Editing a nanobody against a DUF6922 domain-containing protein

Target, a DUF6922 domain-containing protein from Bacillota: MKKTIPERFKIYFWDVNIDEIDLEKHKRFVIERILNYGDHQALFWLKENYDETMIKEAVKKSRNLTRKTARFWQAYFNLSEEEMRCFTKF

Starting nanobody, numbered sequentially along the chain: QVQLQESGGGLVQAGGSLRLSCAASGTIDSIDVMGWYRQAPGKERELVAGISRDGGTGYADSVKGRFTISRDNAKNTVYLQMNSLKPEDTAVYYCAVVTVDRRPFVERYLYWGQGTQVTVSS

The predicted pose of the binder on its target:
């Protein structure tokens, strides 16, 4: 059976066709969206579906986190700015 | 605590229009995303439209071109203008609001309205 995003969290994906989202193929997008917009219930769901290593890598490699989201997760994972693409110019 | 007050539902003939409103009140720093869901009898609740703080919108395919979502950030209110209504639009419509608390950390909370009935007769 194919895992899908719970209906209550589809509001965080308001601008895409959610039925076309594959949790494995589009994992970076799903992680980024929930980190940027999700409530604590959505974050709990995220952690049930992706391990912390995957989430940490998304935080490090993404250029799509909002500034406030990036700063929160930087502190959470104890990352330097040099480790995060959101804060590097290149 | 956040309270959502929905209004604007009712009975309308096919081809008609309705405008739904949902005002959020209580302890609110800001609201990132607002939207409307609906649930027809015997069906699962589905997202109808959403709007971000910056004005980006999205719509379910079934309502594109007929429904318009908008928001008034000063009033913490979201609207759904529903035009060219069809019997298949009959449902309970639910407001959904994602609030943001920024101190000391960014935390988000999802709130739901009580729902307002929209009935479209043929």
């Amino acid at each position: 059976m194919k895992k899908t995003i719970p209906e209550r969290f589809k509001i965080y994906f308001w601008d895409v066709n959610i039925d076309e989202i594959d949790l494995e193929k589009h994992k970076r997008f799903v992680i980024e969206r929930i980190l940027n917009y999700g409530d604590h219930q959505a974050l709990f769901w995220l952690k049930e579906n992706y391990d912390e290593t995957m989430i940490k890598e998304a935080v490090k490699k993404s250029r799509n986190l909002t500034r406030k989201t990036a700063r929160f997760w930087q502190a959470y994972f104890n990352l330097s700015e040099e480790e995060m693409r959101c804060f590097t110019k290149f | 605590q956040v309270q959502l007050q929905e209004s604007g539902g009712g009975l309308v003939q096919a081809g008609g229009s309705l405008r739904l409103s949902c005002a959020a009140s209580g302890t609110i720093d800001s609201i990132d995303v607002m939207g409307w869901y609906r649930q027809a009898p015997g069906k699962e609740r589905e997202l109808v439209a959403g709007i971000s703080r910056d004005g980006g919108t999205g719509y379910a395919d079934s309502v594109k071109g007929r429904f318009t979502i908008s928001r008034d950030n000063a009033k913490n209110t979201v609207y759904l203008q529903m035009n060219s209504l069809k019997p298949e639009d009959t449902a309970v419509y639910y407001c959904a609001v994602v609030t943001v608390d920024r101190r000391p950390f960014v935390e988000r909370y999802l709130y739901w309205g009580q729902g307002t009935q929209v009935t479209v007769s043929s």

All structures and binding effects here are predictions rather than measurements, and they may be mistaken.

Trial 1. The binder was edited from V to P at position 106, in CDR3, and predicted binding did not change. V106 had only grazed the target's K68 and F72, while the proline rested against K68. Trading one small nonpolar side chain for another seemed to matter little, so the starting design remained the reference, the design to beat.

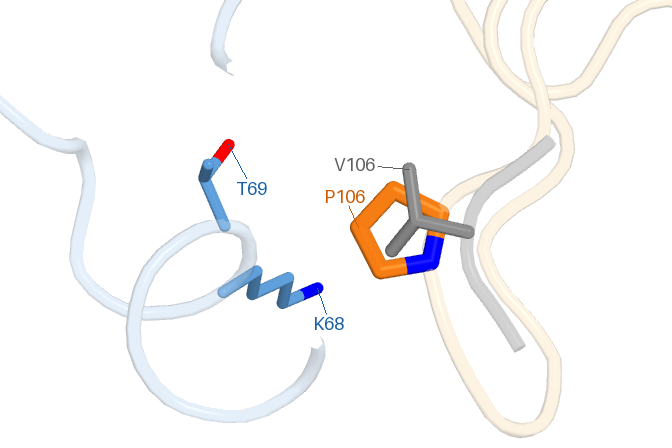
V to P at position 106 near the target's K68 and T69, with the old side chain in gray, the new one in orange and target residues in blue. The close-ups each come from a single predicted structure, whose polar contacts are dashed; the text counts only contacts that most of the models share.

Trial 2. With G to L at position 58 and R to Y at position 108, the variant was predicted to bind more weakly than the reference. G58, in CDR2, had brushed the target's W14 and D15. R108, in CDR3, had hydrogen bonded to the backbone of the target's N36 and lain against its Y37, G38 and D39. The variant had no reliable pose. Leucine may have crowded the W14 loop, or tyrosine may have lacked arginine's reach and hydrogen bonding, but the two effects could not be separated.

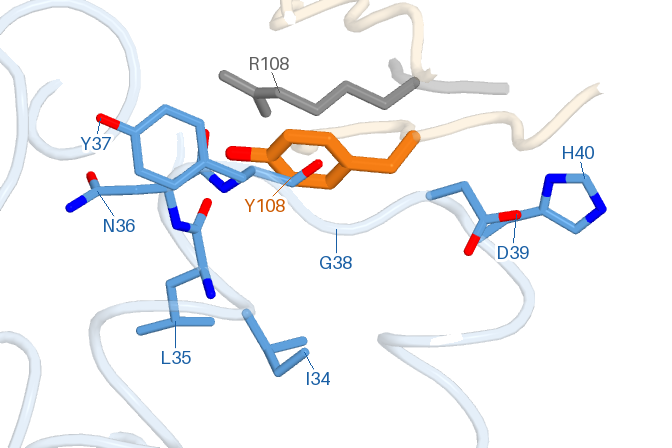
R to Y at position 108, overlaid on the reference pose beside target residues I34 through H40.

Trial 3. When V to I was made at position 33, in CDR1, predicted affinity climbed. Valine had packed against the target's I11 and W14. Isoleucine kept those contacts and also reached the target's Y12 and Y37. Its extra carbon probably filled spare room in this hydrophobic, largely aromatic patch without giving up the branched shape that already fitted. This variant became the reference.

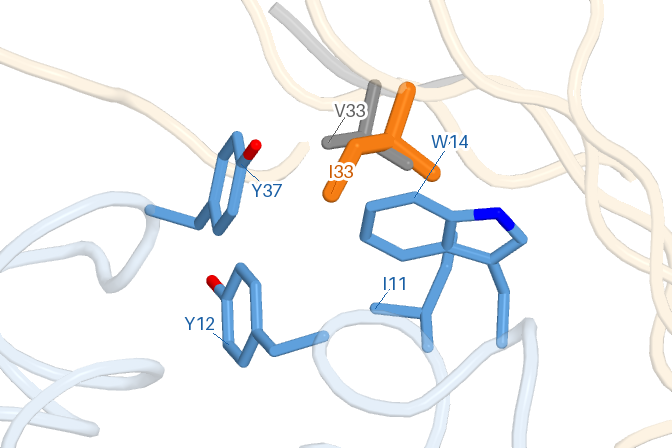
V to I at position 33, with the target's I11, Y12, W14 and Y37.

Trial 4. After G to K at position 35, the binder was predicted to hold the target far more loosely than the reference did. This CDR1 glycine had sat just within reach of the target's I11, and with lysine there was no dependable pose. A long, charged side chain likely found neither room nor a charge partner beside that hydrophobic residue.

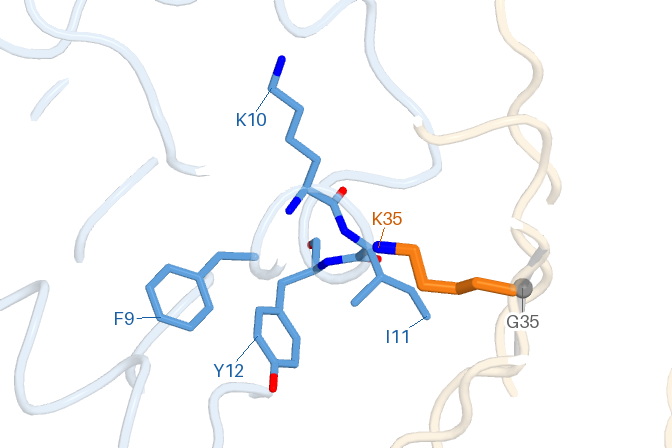
G to K at position 35, overlaid on the reference pose beside the target's F9, K10, I11 and Y12.

Trial 5. The next edit was G to Y at position 50, in CDR2, and the predicted outcome was a steep decline in binding. G50 had lightly touched the target's W14, and the tyrosine variant could not be placed with confidence. Adding an aromatic ring near a tryptophan can look attractive, but the glycine may have been providing the very space that W14 needed.

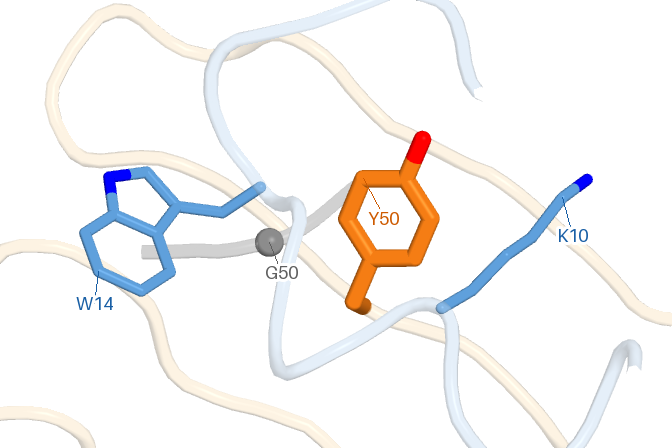
G to Y at position 50, with the target's K10 and W14.

Trial 6. With F to P at position 105 and Y to H at position 109, both in CDR3, the variant was predicted to bind more tightly than the reference. F105 had made no lasting contact, whereas P105 packed against the target's F72. Position 109 skimmed the target's D39 both before and after. Proline sits well on aromatic rings and stiffens a loop, which made it the likelier contributor, though this trial alone could not show that. Both edits were carried forward.

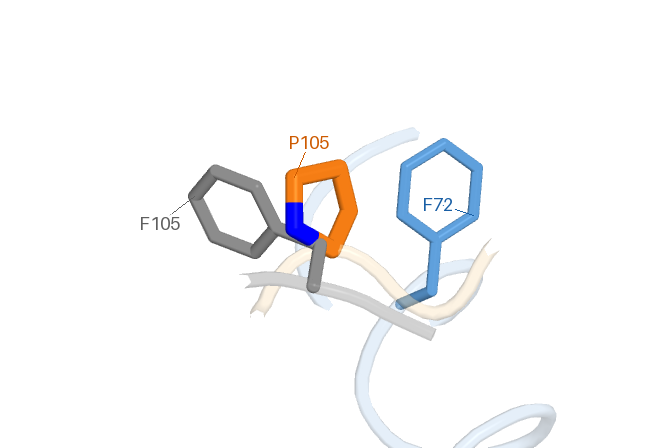
F to P at position 105, with the target's F72.

Trial 7. When G to S at position 56, P to V at position 104 and V to P at position 106 were made together, predicted affinity rose. In CDR2, S56 kept the backbone hydrogen bond that glycine had made to the target's W14. In CDR3, position 104 had no consistent contact either way, and position 106 lost its packing on the target's K68. These contacts did not explain the gain. Loop shape may have mattered, but no single edit could be credited, and all three entered the reference.

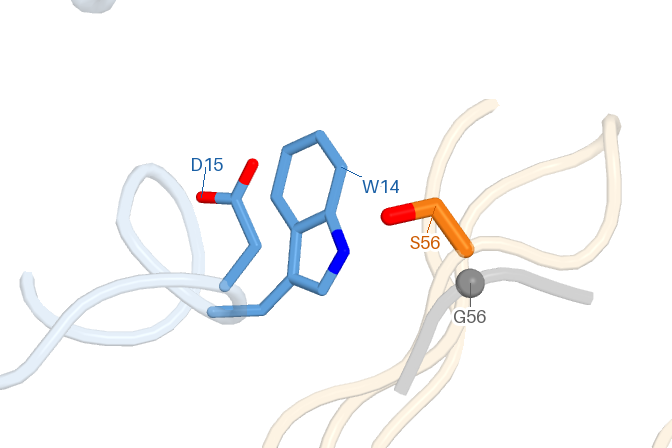
G to S at position 56, with the target's W14 and D15.

Trial 8. After H to Y at position 109, the binder was expected to hold on about as tightly as the reference. Either ring made only glancing contact with the target's D39. Because this undid one edit from trial 6 at no apparent cost, it pointed to P105 as the more useful half of that pair. The reference kept H109.

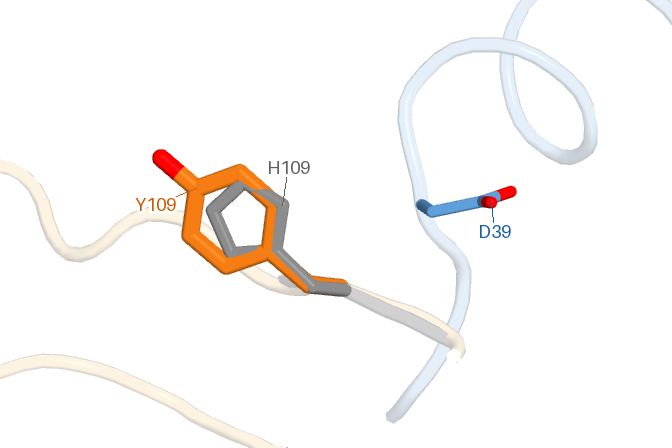
H to Y at position 109, with the target's D39.

Trial 9. The binder was edited from Y to W at position 59, in CDR2, and predicted binding declined. Both residues made only marginal contact with the target's W14, so the contacts gave no clear reason. The larger ring may have disturbed the binder's own structure nearby.

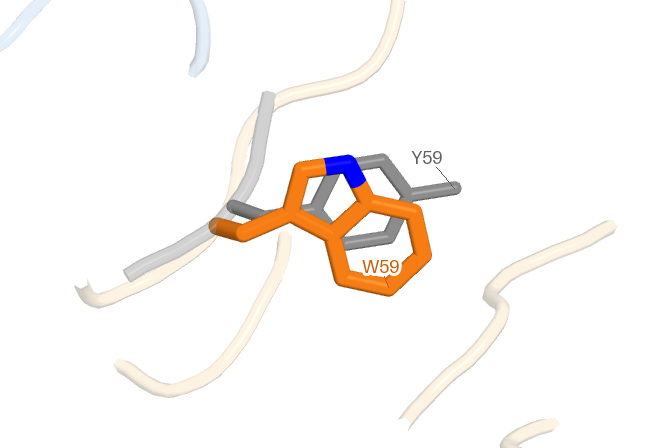
Y to W at position 59, with no target residue close enough to be drawn.

Trial 10. With I to P at position 33, S to T at position 52 and G to A at position 58, the variant was predicted to bind much more weakly than the reference. No trustworthy pose remained. All three sites had bordered the target's W14: I33 in the hydrophobic patch, S52 against the tryptophan and G58 at its fringe. Proline could have cost packing and distorted the backbone, while the extra methyl groups at 52 and 58 could have crowded W14. Any of these might have been responsible.

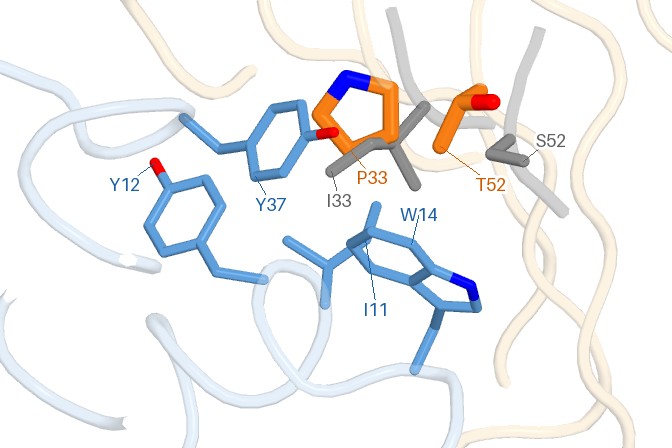
I to P at position 33 and S to T at position 52, with the target's I11, Y12, W14 and Y37.

Trial 11. When D to L was made at position 101, in CDR3, predicted affinity was preserved. D101 had been only fleetingly close to the target's K68, and leucine made no regular contact. Elsewhere, the binder's D29 gained a salt bridge with K68 while P105 lost its packing on the target's F72. Those shifts may have offset each other, and the edit was not kept.

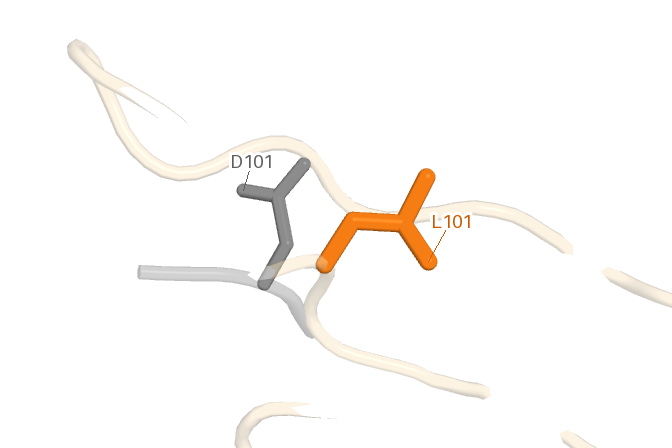
D to L at position 101, with no target residue near enough to be drawn.

Trial 12. After G to V at position 58 and P to L at position 105, the modelled hold on the target was far looser than the reference's. The variant had no credible pose. Before the edits, G58 had lain at the edge of the target's W14 and D15, and P105 against its F72. Leucine, alanine and valine at 58 had now each appeared in a variant predicted to be weaker, suggesting little room there. Each came with other edits, however, and here losing the proline could also have hurt.

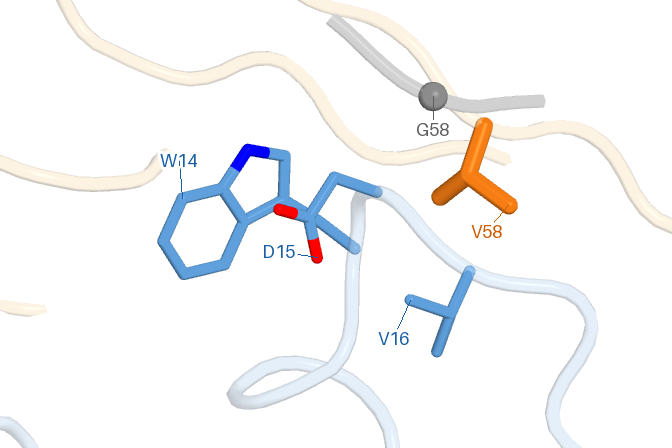
G to V at position 58, with the target's W14, D15 and V16.

Trial 13. The edit was T to S at position 57, in CDR2, and the predicted outcome was no change in binding. Both residues just brushed the target's W14 and D15. Threonine's methyl group apparently contributed little, and the reference stayed as it was.

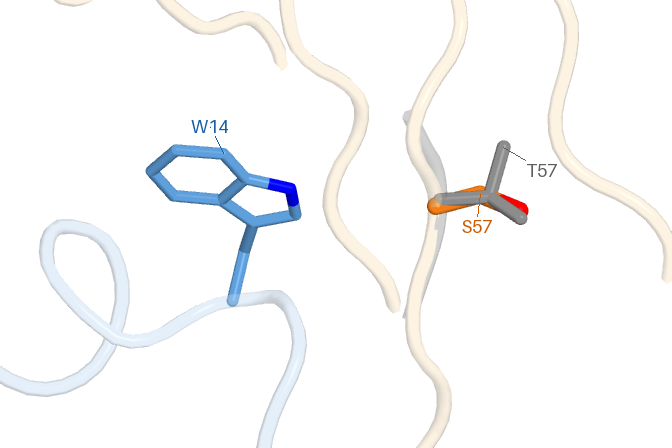
T to S at position 57, with the target's W14.

Trial 14. With S to R at position 56 and A to T at position 96, the variant and the reference were predicted to bind about equally. R56 kept the backbone hydrogen bond to the target's W14 and added packing and a salt bridge with its D15. It also came close to the target's R33, whose like charge may have cancelled the benefit. Position 96, in CDR3, remained in slight contact with the target's I11. The binder's Y37 and L47 gained contacts with the target's E7, but there was no net gain, and neither edit was kept.

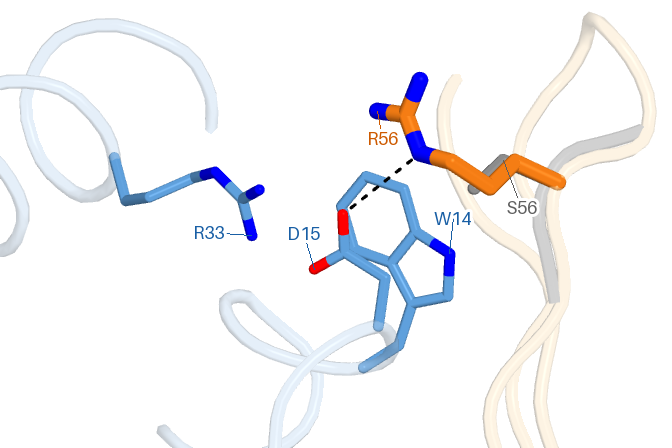
S to R at position 56, with the target's W14, D15 and R33.

Trial 15. When V to T was made at position 100, in CDR3, predicted affinity went up. Valine had made no stable contact, and threonine only just reached the target's K68. So faint a contact hardly explained the result. Threonine has nearly valine's shape with a hydroxyl in place of a methyl, which may have better suited a spot near lysine. This variant became the reference.

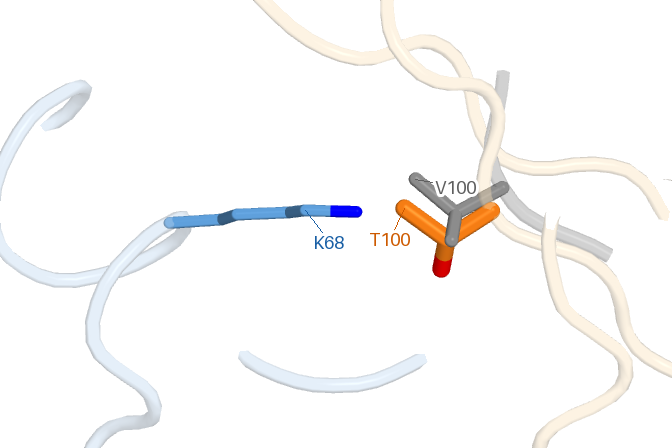
V to T at position 100, with the target's K68.

Trial 16. After G to S at position 35 and S to K at position 56, the binder was predicted to hold on more loosely than the reference. K56 behaved like the earlier arginine, keeping the bond to the target's W14 and pairing with D15 near the like-charged R33. S35 now pressed on the target's I11. The binder's Y37 lost its hydrogen bonds to the backbone of the target's E7 and R8. The binder's L47 gained packing on W14, its R108 bonded to the backbone of the target's L35, and its E44 no longer sat near E7. Serine may have nudged the helix carrying I11, though lysine could not be ruled out as the cause.

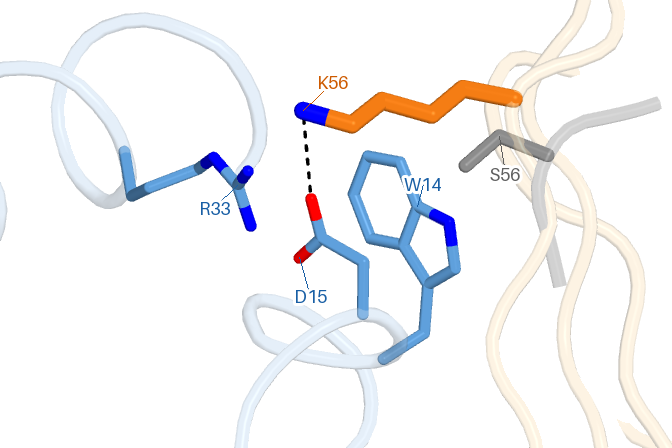
S to K at position 56, with the target's W14, D15 and R33.

Trial 17. The binder was edited from S to P at position 56, and predicted binding held level. The backbone hydrogen bond to the target's W14 survived. Proline has no backbone NH to donate, so this bond presumably used the carbonyl oxygen, which would explain why it persisted with every residue tried here. The reference kept serine.

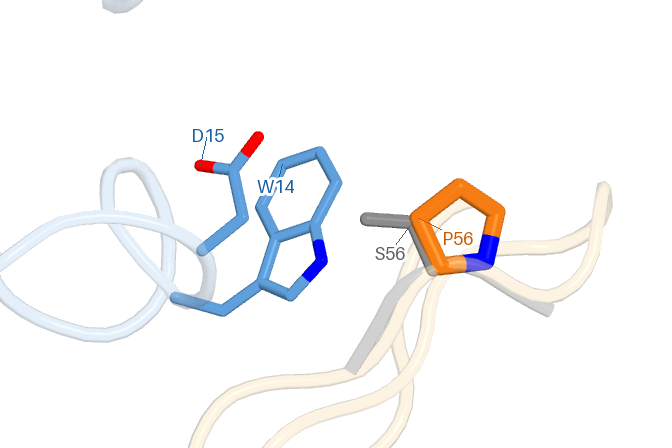
S to P at position 56, with the target's W14 and D15.

The best design overall came from trial 15, with a confidently modelled interface and far better predicted binding than the start. It carried I33, S56, T100, V104, P105, P106 and H109.

Final sequence: QVQLQESGGGLVQAGGSLRLSCAASGTIDSIDIMGWYRQAPGKERELVAGISRDGSTGYADSVKGRFTISRDNAKNTVYLQMNSLKPEDTAVYYCAVVTTDRRVPPERHLYWGQGTQVTVSS

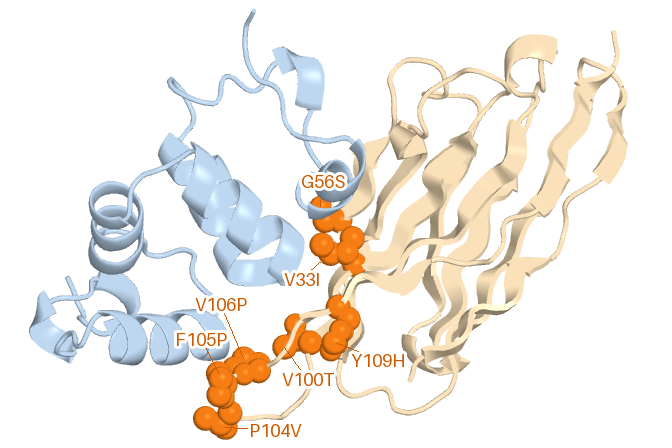
The whole final complex, with the target in pale blue, the binder in pale orange and side chains that differ from the start as orange spheres.

The predictions favored a close hydrophobic fit around the target's I11, Y12 and W14. On the binder, that meant a branched nonpolar residue at 33, with isoleucine preferred over valine, supported by L47, V98 and a small S52. The binder's framework Y37 both packed on I11 and hydrogen bonded to the backbone of the target's E7, R8 and I11. Position 56 supplied a backbone bond to W14 and tolerated varied side chains.

In CDR3, the predictions favored proline at 105 against the target's F72 and threonine at 100 near its K68, which P106 also packed against in the final model. R108 hydrogen bonded to the target's N36 backbone and T69, so a long hydrogen bond donor looked worth keeping, although it was never replaced on its own.

What the predictions argued against most was bulk at the binder's G35 and G50, and probably G58, where the target seemed to need open space. Tryptophan at 59 was also disfavored, and variants with a positive charge at 56 showed no advantage, perhaps because the target's D15 has R33 close by.